# Nanobody mutations against a Psychrobacter TetR family transcriptional regulator

The target is a TetR family transcriptional regulator from Psychrobacter: MDARTKILNAASELFLEGGGDALSVRAISKRAGLSTIGIYSHFQGKQGILDALYIEGFNLVREAMDVIPEGRANKEQVLEACLGYLNVGEKYEAHYRLIFGESDAGYQPSIEAIAARDSAFSKLVRVAGSYLLEDASVTQRRQIALDIWAIVHGYVSISHHVVFADELELDWKTMALRVVEVQLDASDLTKAKYQ

The starting nanobody, numbered sequentially along its chain: QVQLVESGGGLVQPGGSLRLSCAASGFMFDLYAMNWVRQPPGKGLEWVSDISDDGSSTTYADSVEGRFTIIRDNDKKMVYLQMTSLKTEDTAVYYCARGLRLGGSGSDSYLLRYEGQGTQVTVSS

Every structure and binding outcome here is computed, and none comes from a measurement.

## Trial 1: Asp30 to Glu, Leu111 to His

In the starting nanobody, our first baseline, Asp30 grazes target Lys91, and Leu111 rests against target Leu79 and Leu83. Mutating them to Glu and His is predicted to diminish binding, so neither mutation is kept.

Glu30 makes a backbone hydrogen bond with target Lys91, while His111 trades target Leu83 for Leu177. A polar ring may suit this leucine patch poorly, though either mutation could be responsible.

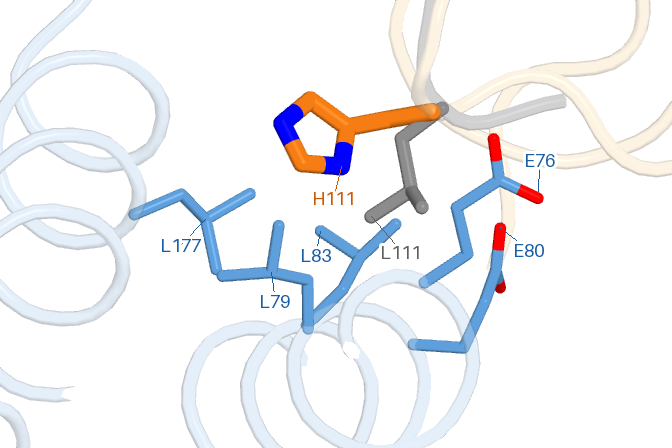
Leu111 to His near target Leu79, Leu83 and Leu177, with the old side chain gray, the new one orange and target residues blue. Each close-up shows one of several predicted models, with close polar atoms joined by dashes; the text follows the consensus of the predictions, so the two can differ.

## Trial 2: Tyr32 to Trp, Arg113 to Lys

Tyr32, touching target Leu83, becomes Trp, and Arg113, against target Glu80, becomes Lys. The calculation favors the pair, which becomes the baseline.

Trp32 reaches target Gly84 as well as Leu83, and Lys113 stays against Glu80. The larger ring plausibly fills space over the glycine, which has no side chain, but this trial cannot separate the mutations.

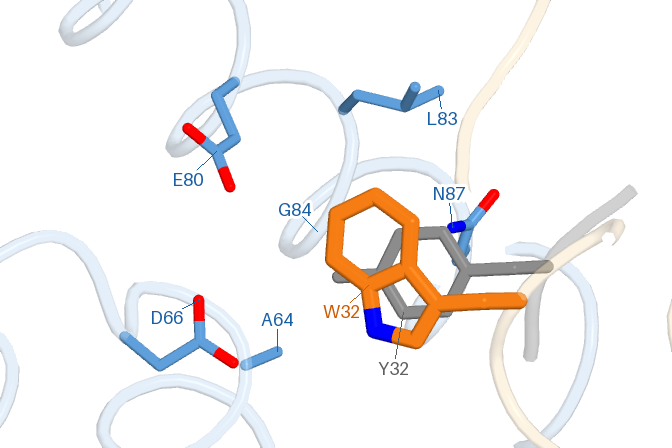
Tyr32 to Trp near target Leu83 and Gly84.

## Trial 3: Leu31 to Lys, Leu100 to Ser

Leu31 nestles among target Ala64, Asn87, Val88 and Lys91, with a backbone hydrogen bond to Asn87. Leu100 leans on target Leu83. With Lys and Ser in their places, the modelled interaction gets much weaker, and both leucines stay.

The variant cannot be placed reliably on the target. Lost hydrophobic packing at either site is a reasonable guess.

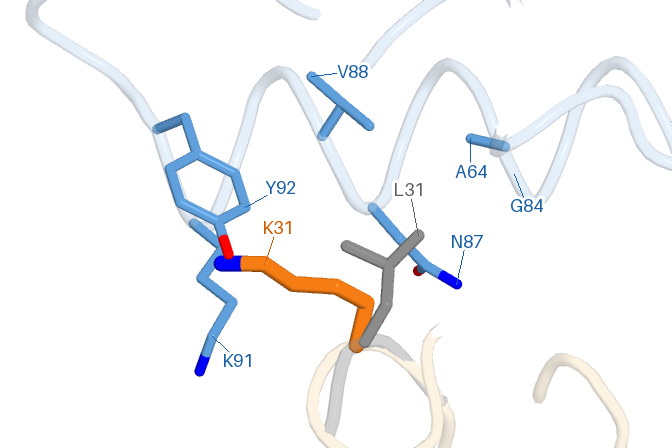
Leu31 to Lys, overlaid on the baseline pose near target Val88 and Lys91.

## Trial 4: Arg98 to Tyr, Lys113 to Leu

Tyr replaces Arg98, which forms salt bridges with target Asp66 and Glu80, and Leu replaces Lys113, also against Glu80. The result is a far poorer predicted binder and is set aside.

No dependable binding geometry emerges, perhaps because both mutations remove positive charge facing an acidic patch.

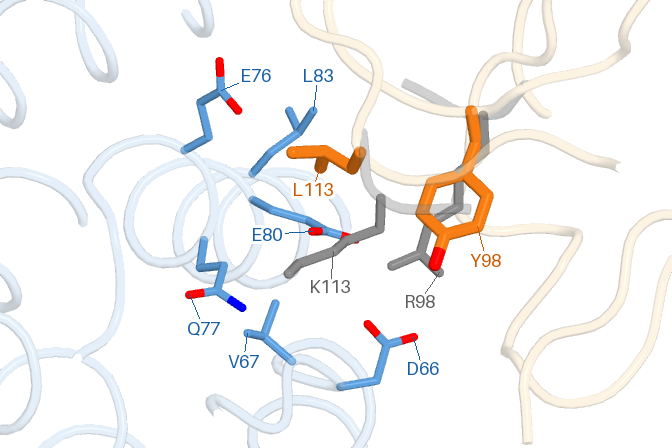
Arg98 to Tyr and Lys113 to Leu, overlaid on the baseline pose near target Asp66 and Glu80.

## Trial 5: Leu31 to His, Asp53 to Thr

Leu31, in its niche beside target Val88, becomes His, while Asp53, salt-bridged to target Lys91, becomes Thr. The calculation strongly disfavors this combination, so the baseline stands.

The nanobody's placement is uncertain. His brings polarity to a partly hydrophobic site and Thr cannot form a salt bridge, and either could matter.

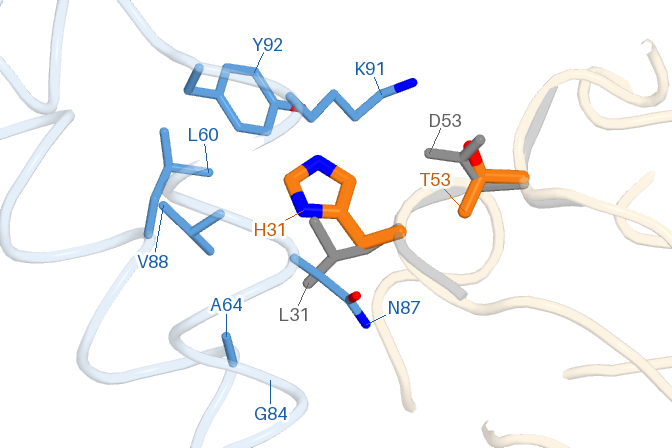
Leu31 to His and Asp53 to Thr, overlaid on the baseline pose near target Val88 and Lys91.

## Trial 6: Arg98 to Lys

Here Arg98, spanning target Asp66 and Glu80, changes to Lys on its own. The variant is inferior by the score, and Arg is retained.

Lys98 pairs with target Glu80 but loses Asp66, while nanobody Trp32 gains contact with Glu80. Charge alone seems insufficient: arginine's broad guanidinium group can bridge neighboring acids more readily than lysine's compact amine.

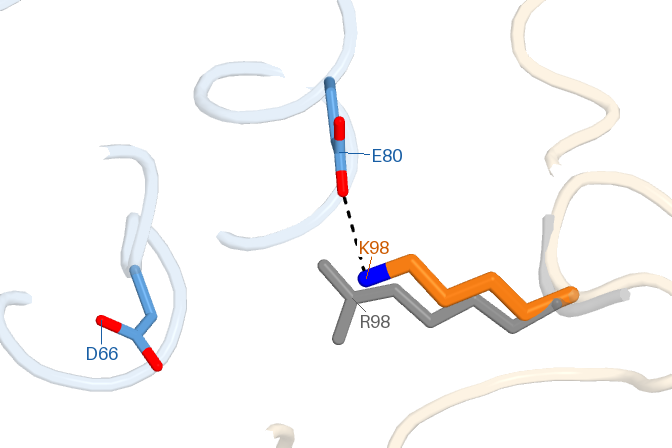
Arg98 to Lys near target Asp66 and Glu80.

## Trial 7: Arg98 to Asp, Tyr110 to Arg

The same bridging Arg98 becomes Asp, and Tyr110, lying against target Glu76, becomes Arg. Predicted binding diminishes sharply, and both are discarded.

Arg110 forms salt bridges with target Glu76 and Glu181, and nanobody Leu111 also reaches Glu76, but Asp98 finds no stable partner. The new pairings apparently cannot offset putting a negative charge beside target Asp66 and Glu80.

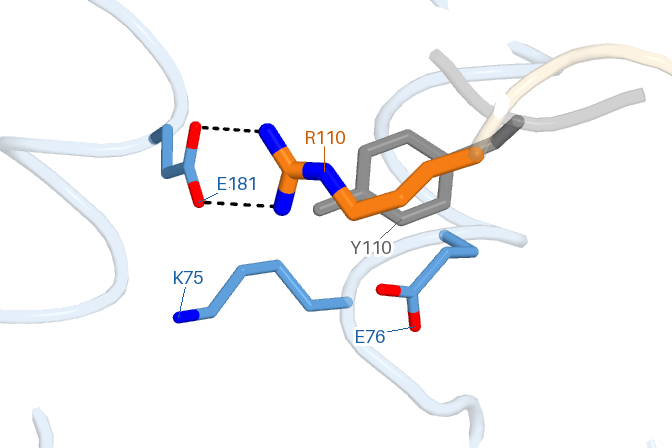
Tyr110 to Arg near target Glu76 and Glu181.

## Trial 8: Trp32 to Phe, Arg101 to Leu

Trp32 covers target Leu83 and Gly84, whereas Arg101 only brushes target Thr174. Substituting Phe and Leu gives a much poorer predicted binder, leaving the baseline unchanged.

The predicted arrangement is too uncertain to show whether the smaller ring or the lost charge is responsible.

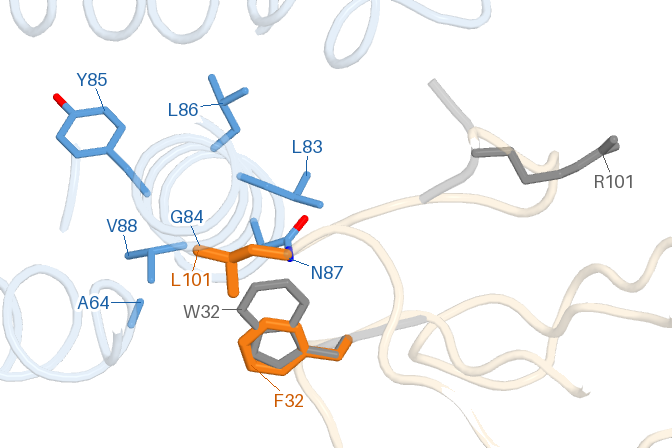
Trp32 to Phe and Arg101 to Leu, overlaid on the baseline pose near target Leu83 and Gly84.

## Trial 9: Leu31 to Glu

Only Leu31 changes, putting Glu among target Ala64, Asn87, Val88 and Lys91. The modelled interaction gets far weaker, so Leu stays.

Although target Lys91 offers an opposite charge, no reliable complex emerges. Burying a carboxylate is probably costly, and a need for nonpolar packing would also fit the Lys and His variants.

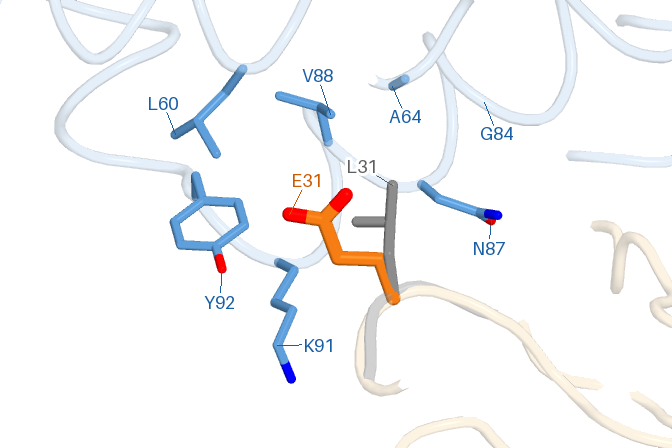
Leu31 to Glu, overlaid on the baseline pose near target Ala64, Val88 and Lys91.

## Trial 10: Leu31 to Phe, Gly103 to Pro

Phe takes over Leu31's niche by target Val88, and Pro replaces Gly103, which skims target Thr174. This pair is heavily disfavored by the calculation and is dropped.

Its contacts cannot be assigned with confidence. Phe is hydrophobic but may be too bulky, or Pro may restrict the loop's shape.

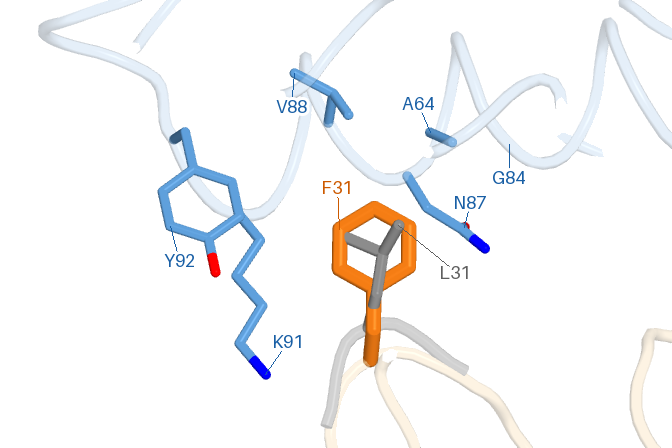
Leu31 to Phe near target Ala64, Val88 and Tyr92.

## Trial 11: Arg98 to Asn, Tyr110 to His

Arg98, paired with target Asp66 and Glu80, becomes Asn, and Tyr110, beside target Glu76, becomes His. By the score this variant is far inferior, and the baseline holds.

It has no well-defined position on the target. Short, neutral Asn probably cannot replace arginine's bridging, though His110 may contribute.

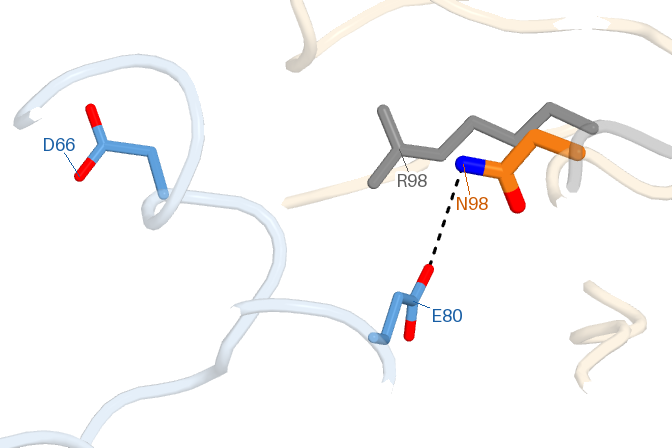
Arg98 to Asn near target Asp66 and Glu80.

## Trial 12: Gly103 to Ser

Gly103, in glancing contact with target Thr174, becomes Ser. Predicted binding is about the same, so Gly remains.

Ser103 hydrogen-bonds to target Asp171. Such a bond may merely replace bonds to water, for little net gain.

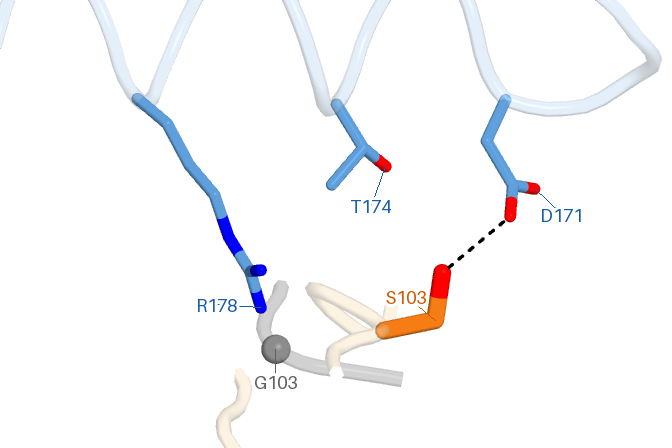
Gly103 to Ser near target Asp171 and Thr174.

## Trial 13: Leu112 to His

His replaces Leu112, which scarcely reaches target Glu76. The modelled interaction is essentially unchanged, and the mutation is not adopted.

His112 lies against target Glu80 and hydrogen-bonds to it, and nanobody Tyr110 gains target Leu177. However, nanobody Lys113 loses its Glu80 contact, so the changes may cancel.

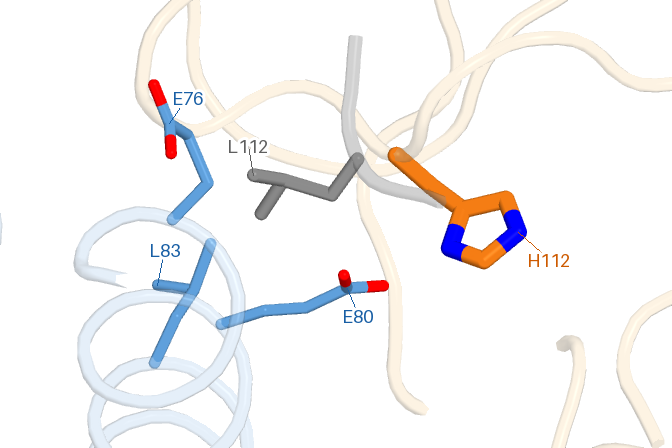
Leu112 to His near target Glu76 and Glu80.

## Trial 14: Gly103 to Arg, Gly104 to Ile

Gly103 and Gly104 lightly touch target Thr174 and Arg178, respectively. Changing them to Arg and Ile is predicted to boost binding, and both join the baseline.

Arg103 makes a backbone hydrogen bond with target Arg178, and Ile104 settles against target Lys75 and Glu76. Nanobody Ser105 gains packing and a backbone hydrogen bond with target Glu181, while Leu111 reaches target Glu80. The whole loop seems to fit more closely, though neither mutation can take sole credit.

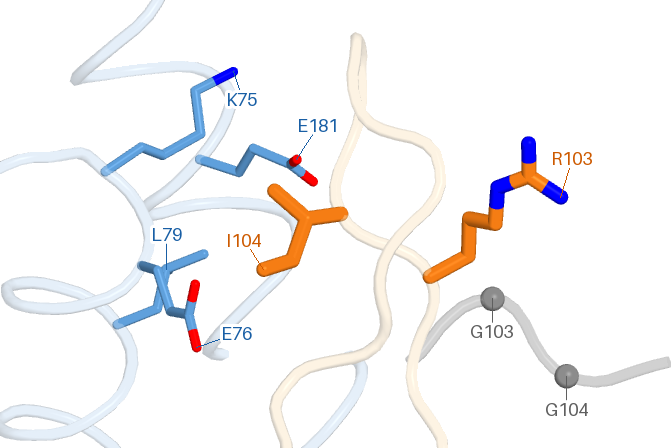
Gly103 to Arg and Gly104 to Ile near target Lys75, Glu76 and Glu181, with the previous nanobody overlaid on the new pose.

## Trial 15: Arg98 to Asn, Ser105 to Arg

Arg98 bridges target Asp66 and Glu80, and Ser105 has backbone hydrogen bonds with target Lys75 and Glu181. With Asn and Arg there, the nanobody is a far poorer predicted binder, and neither is kept.

The model finds no convincing placement. Losing Arg98 could suffice, leaving the effect of Arg105 unknown.

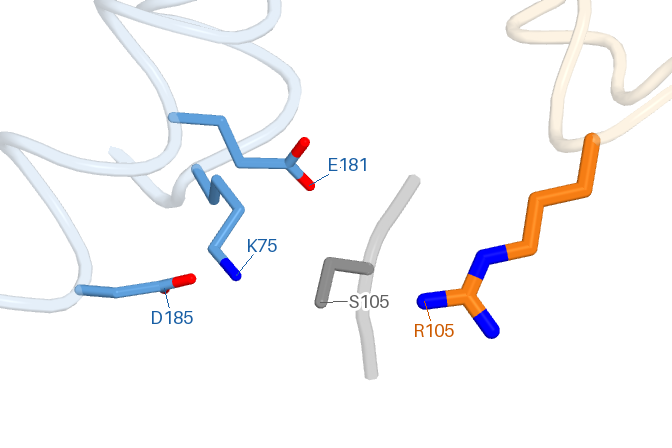
Ser105 to Arg, overlaid on the baseline pose near target Lys75, Glu181 and Asp185.

## Trial 16: Gly99 to Gln, Arg103 to Lys

Gly99, just touching target Leu83, becomes Gln, and Arg103, with its backbone hydrogen bond to target Arg178, becomes Lys. The calculation strongly disfavors the pair, so the baseline stays.

Gln might crowd the loop, but without a trustworthy structure the contacts offer no explanation.

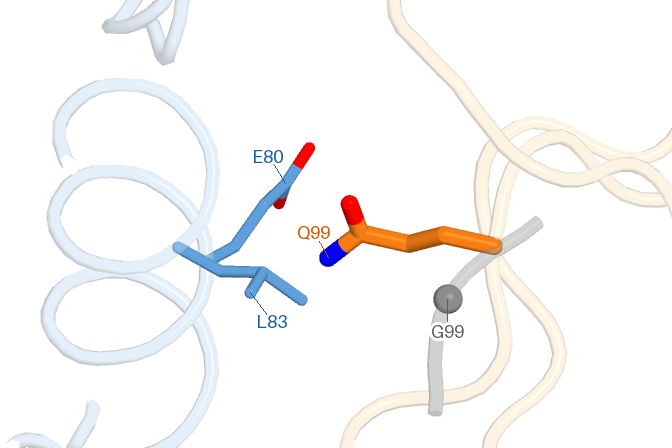
Gly99 to Gln near target Glu80 and Leu83.

## Trial 17: Lys113 to Arg

Lys113, now salt-bridged to target Glu80, returns to Arg. The modelled interaction gets stronger, making this the baseline.

Arg113 keeps target Glu80 and adds a salt bridge to Asp66, probably through the same broad reach as at position 98. This hints that Trp32 drove the gain in trial 2, although the loop has since changed.

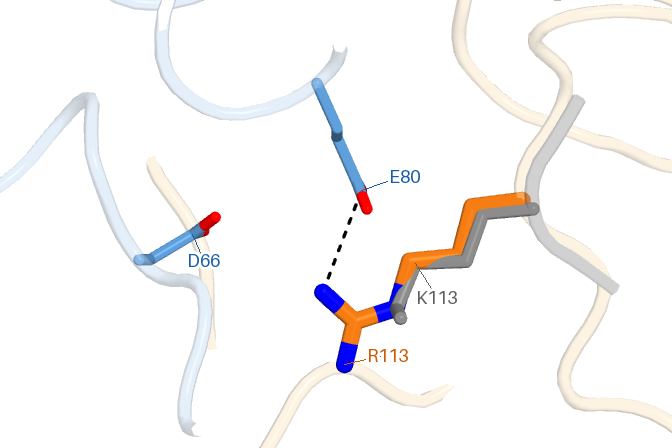
Lys113 to Arg near target Asp66 and Glu80.

## Trial 18: Leu102 to Asp

Leu102, resting on target Leu177 and Arg178, becomes Asp. The mutation is predicted to diminish binding and is left out.

Asp102 touches target Thr174 instead, as does nanobody Leu100. Further along the nanobody, Ile104 loses target Lys75 and Glu76, and Ser105 loses its hydrogen bond with target Glu181. Leu102 may therefore be a hydrophobic anchor that positions its neighbors.

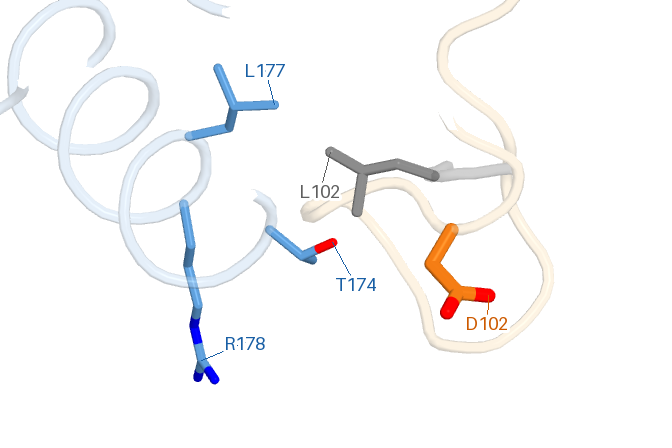
Leu102 to Asp near target Thr174, Leu177 and Arg178.

## The best design: Tyr32 to Trp, Gly103 to Arg, Gly104 to Ile

The best design overall is the baseline from trial 17: QVQLVESGGGLVQPGGSLRLSCAASGFMFDLWAMNWVRQPPGKGLEWVSDISDDGSSTTYADSVEGRFTIIRDNDKKMVYLQMTSLKTEDTAVYYCARGLRLRISGSDSYLLRYEGQGTQVTVSS

It is a far better predicted binder than the start, and its interface is modelled with confidence.

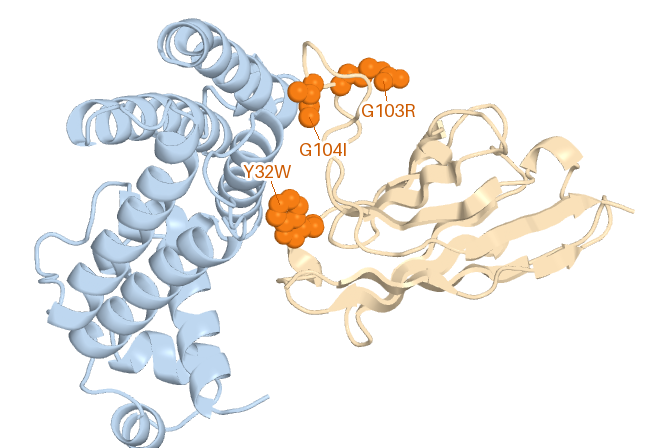
The final complex, with the target pale blue, the nanobody pale orange and the side chains of Trp32, Arg103 and Ile104 as orange spheres.

## What this target wants from a binder

The predictions favor arginine at nanobody positions 98 and 113, facing target Asp66 and Glu80. Even lysine is inferior at either site.

They also favor well-fitted hydrophobic side chains: Leu31 among target Ala64, Val88 and Tyr92, Leu102 against target Leu177 and Arg178, and probably Trp32 over target Leu83 and Gly84. Nanobody Arg103 and Ile104 are favored as a pair, with their loop lying along target Lys75, Glu76, Arg178 and Glu181. Nanobody Leu100 and Leu111 cover target Leu83 and Leu79, though neither is tested alone.

The calculations argue against replacing Arg98 or putting acidic residues at positions 31 and 102. Less certainly, they disfavor basic or aromatic side chains at 31. An added hydrogen bond or salt bridge is not expected to help much if it costs one of these anchors.